Shaping a nanobody against a Vibrio Cro/Cl family regulator

The site on this Vibrio transcriptional regulator of the Cro/Cl family poses a problem of mixed chemistry. Its helices and loops set nonpolar side chains among acids, amides, a lysine and a histidine. A binder has to cover the greasy parts without burying polar groups that have no partner.

Target, possibly a single domain of the protein: MNKLREFLNGLSPIDQSQFATDCGTTIASLRTAISKKSKLGAALCMKIEVQSHQKVTRLDLLSTTDCLAIWPNEFNRSNLELNL

Starting nanobody (VHH): EVQLVESGGGLVQPGGSLRLSCAASGRTSSLKEYGWFRQAPGKGRELVASIPSTTTITYYPDSVEGRFTISRDNAKRMVYLQMNSLRAEDTAVYYCAAVEEPNLRFTFDYWGQGTQVTVSS

In silico complex, binder last:
Amino acid sequence: MNKLREFLNGLSPIDQSQFATDCGTTIASLRTAISKKSKLGAALCMKIEVQSHQKVTRLDLLSTTDCLAIWPNEFNRSNLELNL
Amino acid sequence: EVQLVESGGGLVQPGGSLRLSCAASGRTSSLKEYGWFRQAPGKGRELVASIPSTTTITYYPDSVEGRFTISRDNAKRMVYLQMNSLRAEDTAVYYCAAVEEPNLRFTFDYWGQGTQVTVSS
Repeated sequence: MNKLREFLNGLSPIDQSQFATDCGTTIASLRTAISKKSKLGAALCMKIEVQSHQKVTRLDLLSTTDCLAIWPNEFNRSNLELNL
Repeated sequence: EVQLVESGGGLVQPGGSLRLSCAASGRTSSLKEYGWFRQAPGKGRELVASIPSTTTITYYPDSVEGRFTISRDNAKRMVYLQMNSLRAEDTAVYYCAAVEEPNLRFTFDYWGQGTQVTVSS
């Protein structure tokens, strides 16, 4: 969540609101989730990664455990190099 | 239905600058991201800049970061690429592209015909 906060703080207020809209949410909702350290849904995490051009990734937003559970094909392949 | 037309290519000396323009026409309201790609002889196309239609959150690969700047003018339906400090390795055909659904692979739906940029002494 610190990466998301820093990313948003680097944007103009207009870009902050539009970024949130492009992710399917609001800037107020993102700011509330950051403040309360709330877990973001999988779809929103993916939209943030796409819309930020990977400046904020799914691993910046969710734990490794959550990413492995939600996207096993994308993250299991990375971890298989360590376990083979 | 969507057409993209590039202009501004040409011959330039190393260290010089060029500004490419891309005119978008047709049903452009669904387009969510624009990009510039280049293709050198014998190589695949590579992305050199992208910009959303709604924000200024840009992307550049390391090879051009700090030298190239993408911008847009939504009122004129124009996308620009300012290329500074040009090098011989920047010689390529440059393509404007647009996409309805941005994605992590930078796959784009619509393409211009390209404009040649040649950096030579």

Structures and outcomes here all come from computer prediction, with nothing measured in a lab. Numbering runs sequentially along each chain and follows no antibody scheme. Every substitution is in the binder, and each variant is made from, and compared with, the best design so far.

1. Problem: What do T55→H and Y59→Q do in CDR2? Solution: The pair is predicted to destabilize the complex greatly. In the starting design, binder T55 rests against target Q18 and binder Y59 against target H53. Glutamine lacks tyrosine's flat ring, which may matter beside a histidine, but the variant cannot be placed reliably and either substitution could be responsible.

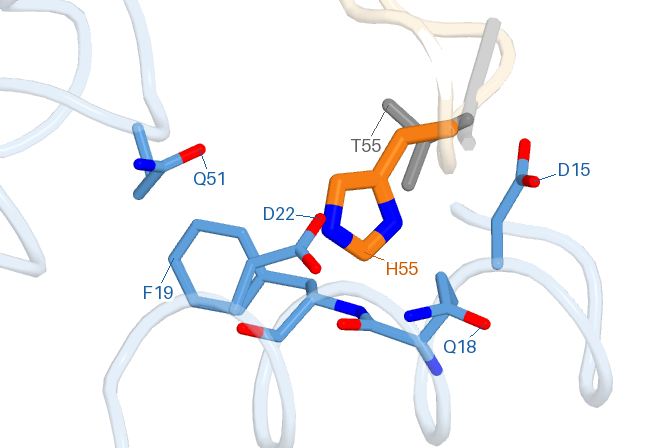
T55→H overlaid on the earlier pose near target D15, Q18, F19, D22 and Q51, with the old side chain gray, the new one orange and target residues blue. Dashes in these pictures mark polar contacts in a single prediction; a bond that most other predictions lack is treated as absent in the text.

2. Problem: How does E33→D in CDR1 fare alongside T54→R and T56→S in CDR2? Solution: Predicted affinity is much lower. All three original residues make hydrogen bonds: binder E33 to target H53, binder T54 to target D22 and binder T56 to target D15. The replacements can also form such bonds, and with no dependable structure for the variant, the loss goes unexplained.

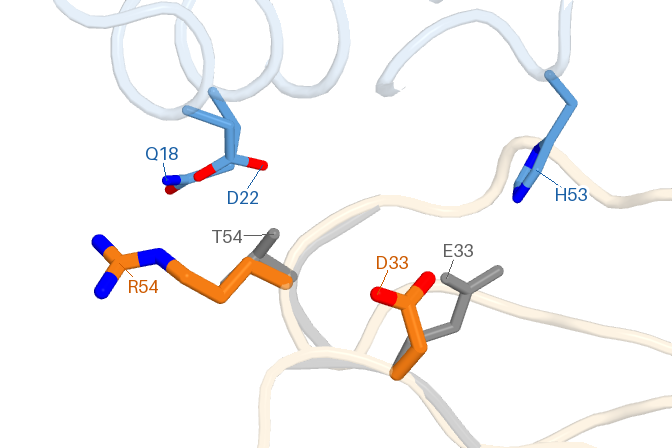
E33→D and T54→R overlaid on the earlier pose, with target Q18, D22 and H53.

3. Problem: What follows from P52→L in CDR2 with V99→T and N103→S in CDR3? Solution: This variant is expected to be a weaker binder. Binder P52 lies against target H53, binder N103 only grazes target V50, and binder V99 has no lasting contact. The new binding geometry is uncertain, so the contacts cannot single out a cause.

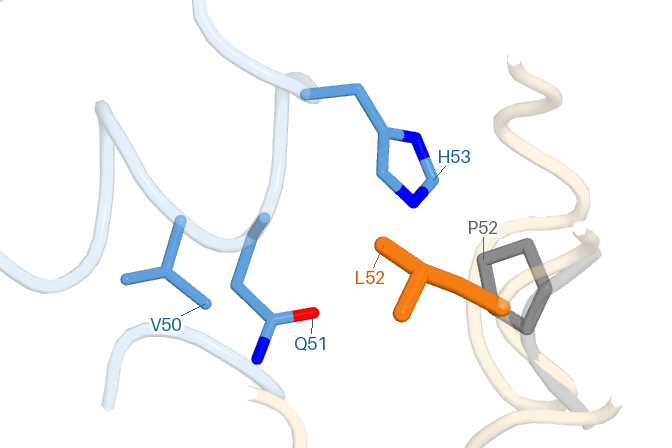
P52→L overlaid on the earlier pose, with target V50, Q51 and H53.

4. Problem: What happens when T54→K, I57→T and L104→Y are combined? Solution: Predicted affinity falls steeply, and no trustworthy arrangement emerges. Besides altering the partner of target D22, the variant changes both main nonpolar contacts. Binder I57 nestles among target F7, L11, F19 and S52, while binder L104 lies across target M46, E49, V50 and Q54. Threonine may be too polar for the first spot or tyrosine too bulky for the second, though neither is tested alone.

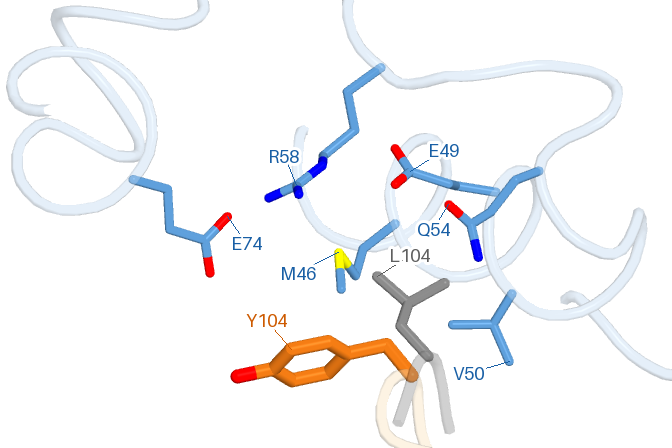
L104→Y overlaid on the earlier pose, with target M46, E49, V50, Q54, R58 and E74.

5. Problem: How does the binder respond to T54→Q with E101→R and N103→I? Solution: It is expected to be a far weaker binder. Binder T54 originally bonds to target D22, and binder E101 and N103 brush target K47 and V50, respectively. Reversing a charge near a lysine could cause repulsion, but this is only one possibility, since the variant's placement is unresolved.

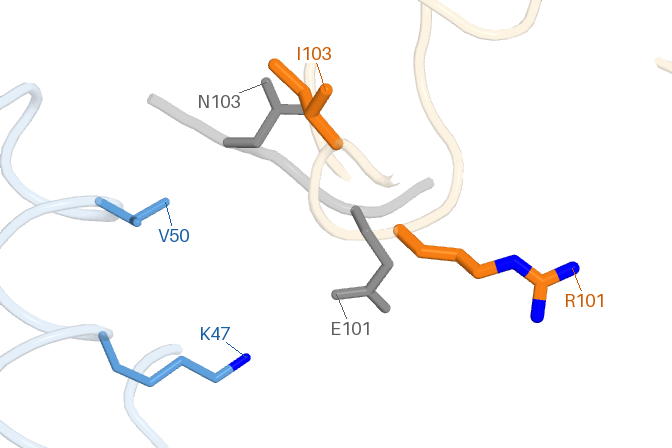
N103→I and E101→R overlaid on the earlier pose, with target K47 and V50.

6. Problem: What is the effect of T55→I and T58→S in CDR2? Solution: Together they are predicted to destabilize the complex strongly, leaving no credible binding mode. Binder T58 reaches target K55 through a backbone hydrogen bond, which serine could in principle keep. Binder T55, beside target Q18, loses its hydroxyl. Both variants that replace T55 fare poorly, hinting that a small polar residue suits it, although each carries a second substitution.

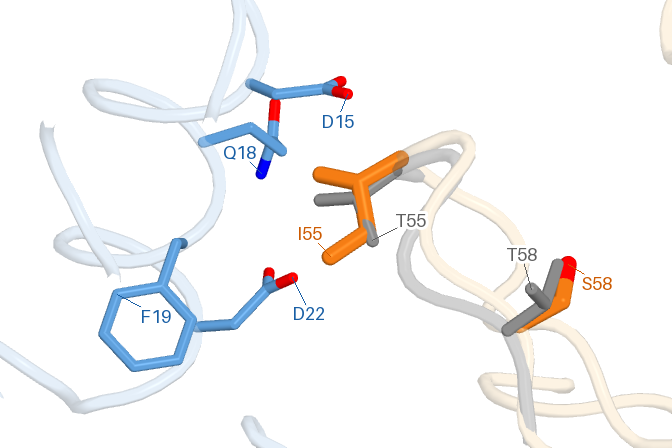
T55→I and T58→S overlaid on the earlier pose, with target D15, Q18, F19 and D22.

7. Problem: What does I57→S do by itself? Solution: Predicted affinity is far lower, and the binder can no longer be positioned with confidence. Binder I57 makes a backbone hydrogen bond to target H53 and covers target F7, L11, F19 and S52. Serine keeps the backbone but offers little hydrocarbon to that largely oily patch. Lost nonpolar packing is the likely reason, and it also fits the threonine in variant 4.

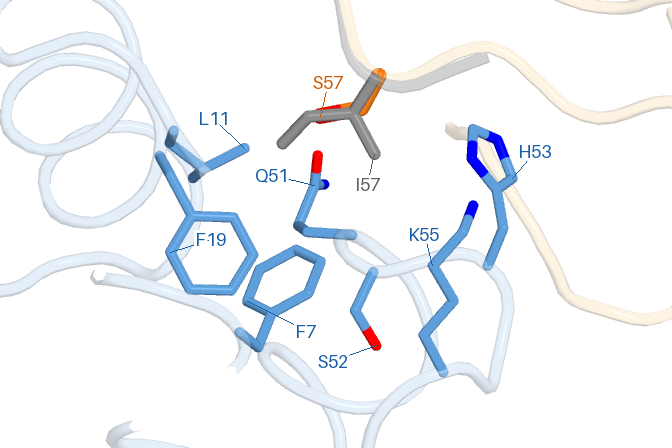
I57→S overlaid on the earlier pose, with target F7, L11, F19, Q51, S52, H53 and K55.

8. Problem: What comes of making P52→L, T54→R and T56→S together? Solution: They are predicted to stabilize the complex, and all three carry forward in the best design so far. Binder L52 keeps proline's contact with target H53 and also reaches target Q51. Binder R54 stays against target Q18 and turns the hydrogen bond with target D22 into a salt bridge. Binder S56 gives up the bond to target D15. Nearby, binder T55 takes over contact with target F19 from binder I57, which now leans on target H53. The longer reach and charge pairing plausibly outweigh the lost bond. Yet each substitution also appears in variant 2 or 3, so the benefit seems to depend on the combination.

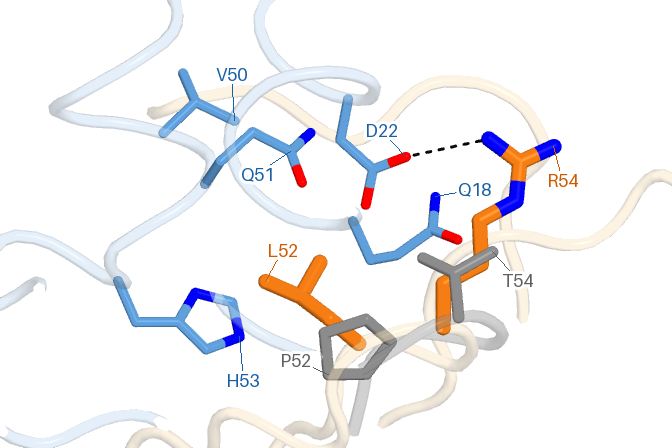
T54→R and P52→L, with target Q18, D22, V50, Q51 and H53.

9. Problem: What does N103→S alone do in CDR3? Solution: The result is expected to be a much weaker binder. Serine skims target V50 just as asparagine does, so direct contacts do not explain it. The binder does shift on the target, suggesting that asparagine helps set the loop's shape. This substitution may also contribute to the decline in variant 3.

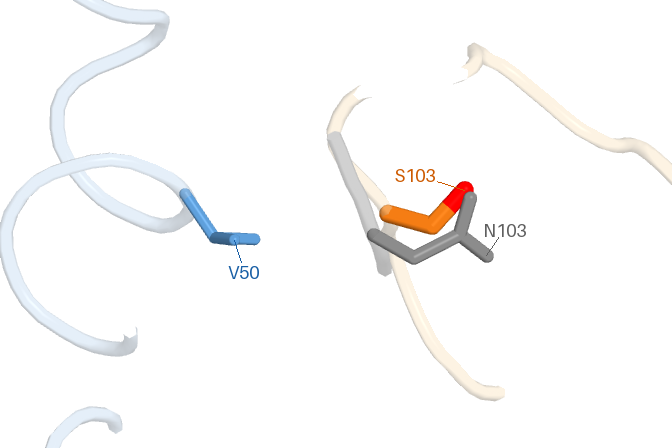
N103→S, with target V50.

10. Problem: And if S53→A in CDR2 accompanies N103→S? Solution: Predicted affinity is again far below that of the best design so far. Binder position 53 has no steady partner as either residue, and position 103 still only grazes target V50. Since N103→S causes a large drop by itself, this says little about the alanine.

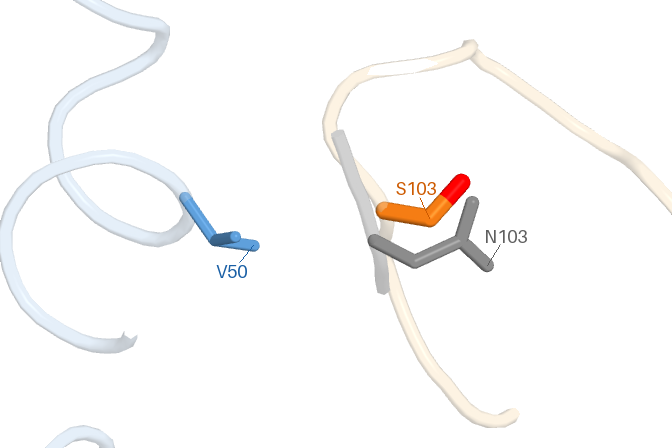
N103→S in this double variant, with target V50.

11. Problem: How does F106→L in CDR3 turn out? Solution: It is predicted to destabilize the complex severely, with no reliable fit to the target. Binder F106 by now has only glancing contact with target H53 and Q54, seemingly too little to explain the effect. Its aromatic ring may instead brace CDR3 in a way that leucine cannot.

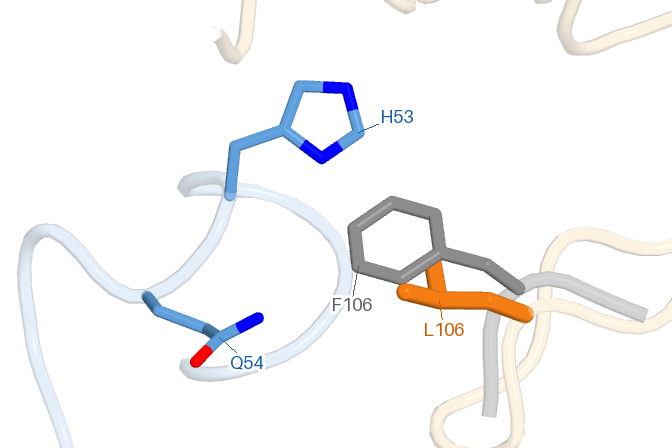
F106→L overlaid on the earlier pose, with target H53 and Q54.

12. Problem: What results from T58→I with L104→I? Solution: Predicted affinity is lower. Binder I58 preserves the backbone hydrogen bond to target K55. Binder L104 covers target M46, E49 and V50, but isoleucine retains only E49. Branching closer to the backbone, it probably fits the methionine and valine less well, although a cost from T58→I cannot be excluded.

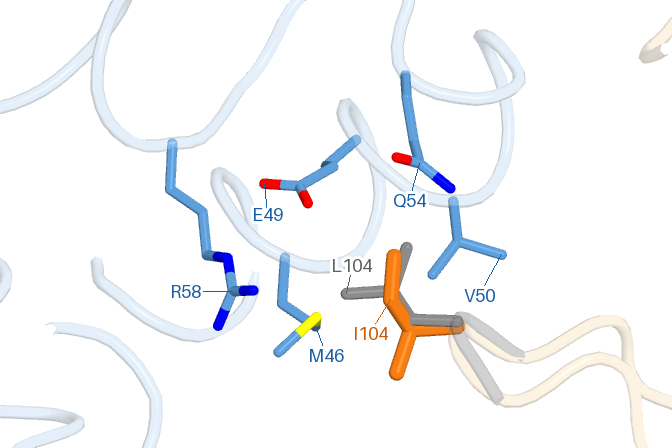
L104→I, with target M46, E49, V50, Q54 and R58.

13. Problem: What do E33→D and V99→T do as a pair? Solution: This variant is expected to be a stronger binder, and both substitutions join the best design so far. Binder D33 keeps the hydrogen bond to target H53, and binder T99, like valine, has no persistent contact. A shorter acid might hold the histidine with less flexibility to lose, but the contacts do not explain the gain or apportion it. Both substitutions appear in variants with lower predicted affinity (2 and 3), so context evidently matters.

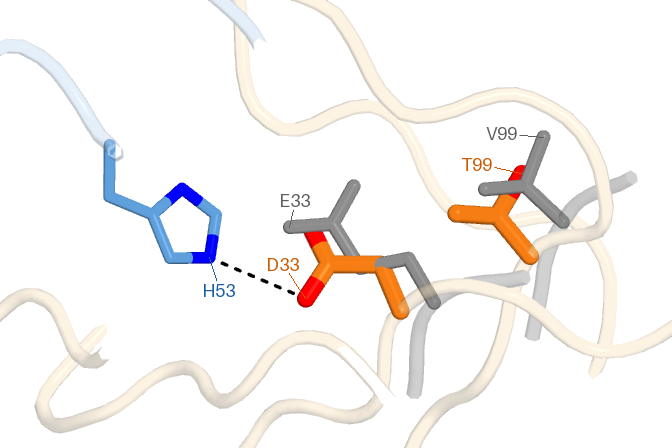
E33→D and V99→T, with target H53.

14. Problem: What is the outcome of Y59→I in CDR2 with P102→R in CDR3? Solution: The complex is predicted to be greatly destabilized, and its geometry becomes uncertain. Binder Y59 lies against target H53, while binder P102 sits at the fringe of target V50 and Q51. Removing the ring coincides with a large loss, as in variant 1, though losing proline's rigidity could matter too.

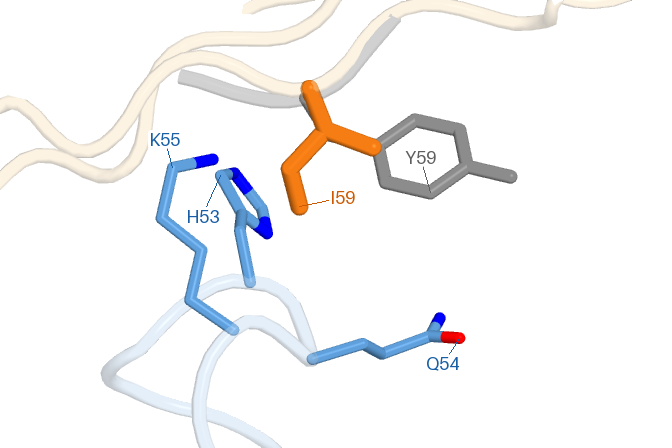
Y59→I overlaid on the earlier pose, with target H53, Q54 and K55.

15. Problem: What does S50→A do in CDR2? Solution: Predicted affinity drops sharply, and no convincing complex remains. Binder S50 forms a hydrogen bond with target H53, and alanine lacks only the hydroxyl. A histidine enclosed by binder side chains needs partners for its ring nitrogens, so losing this one is the probable cause.

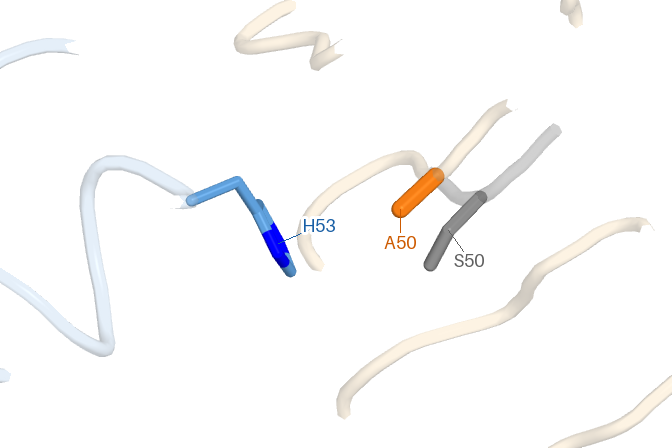
S50→A, with target H53.

16. Problem: What does S53→A do on its own? Solution: It is predicted to stabilize the complex and is kept. Neither serine nor alanine at binder position 53 makes steady contact with the target, so any benefit is presumably indirect, perhaps through the shape of CDR2. In variant 10, N103→S probably masks it.

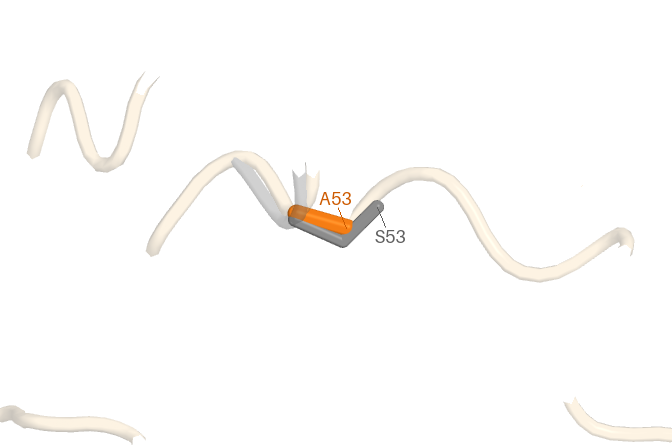
S53→A, with no target residue near enough to be drawn.

The best design overall is variant 16, carrying E33→D, P52→L, S53→A, T54→R, T56→S and V99→T. Its interface is modelled with confidence, and its predicted affinity is far higher than that of the starting design.

Final sequence: EVQLVESGGGLVQPGGSLRLSCAASGRTSSLKDYGWFRQAPGKGRELVASILARTSITYYPDSVEGRFTISRDNAKRMVYLQMNSLRAEDTAVYYCAATEEPNLRFTFDYWGQGTQVTVSS

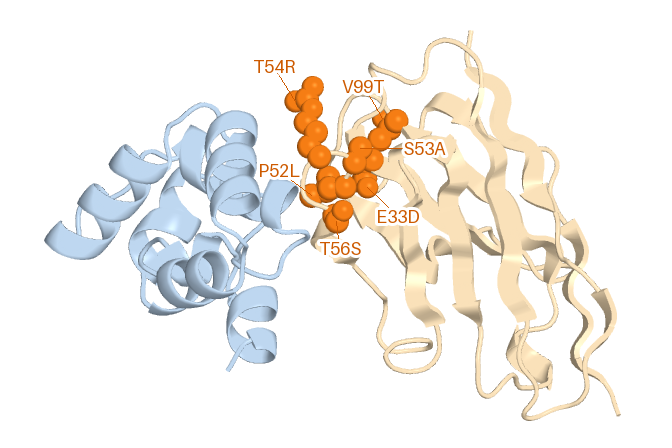
The whole final complex, with the target pale blue, the binder pale orange and side chains that differ from the start as orange spheres.

The predictions favor a binder that surrounds target H53, with hydrogen bonds from binder S50 and D33 and packing from binder L52 and Y59. They favor nonpolar side chains on either side: binder I57 against target F7, L11 and S52, and binder L104 across target M46, E49, V50 and Q54. Binder R54, in the company of L52 and S56, supplies a positive charge for target D22. Small binder T55 fits against target Q18 and F19, and binder T58 adds a backbone bond to target K55.

The clearest things to avoid, by these predictions, are a small polar residue at binder position 57, removal of the hydroxyl from binder S50, and shrinking binder N103 or F106, despite their light contact with the target. Replacing binder T55, Y59 or L104 also looks unfavorable, though that evidence comes only from combined substitutions.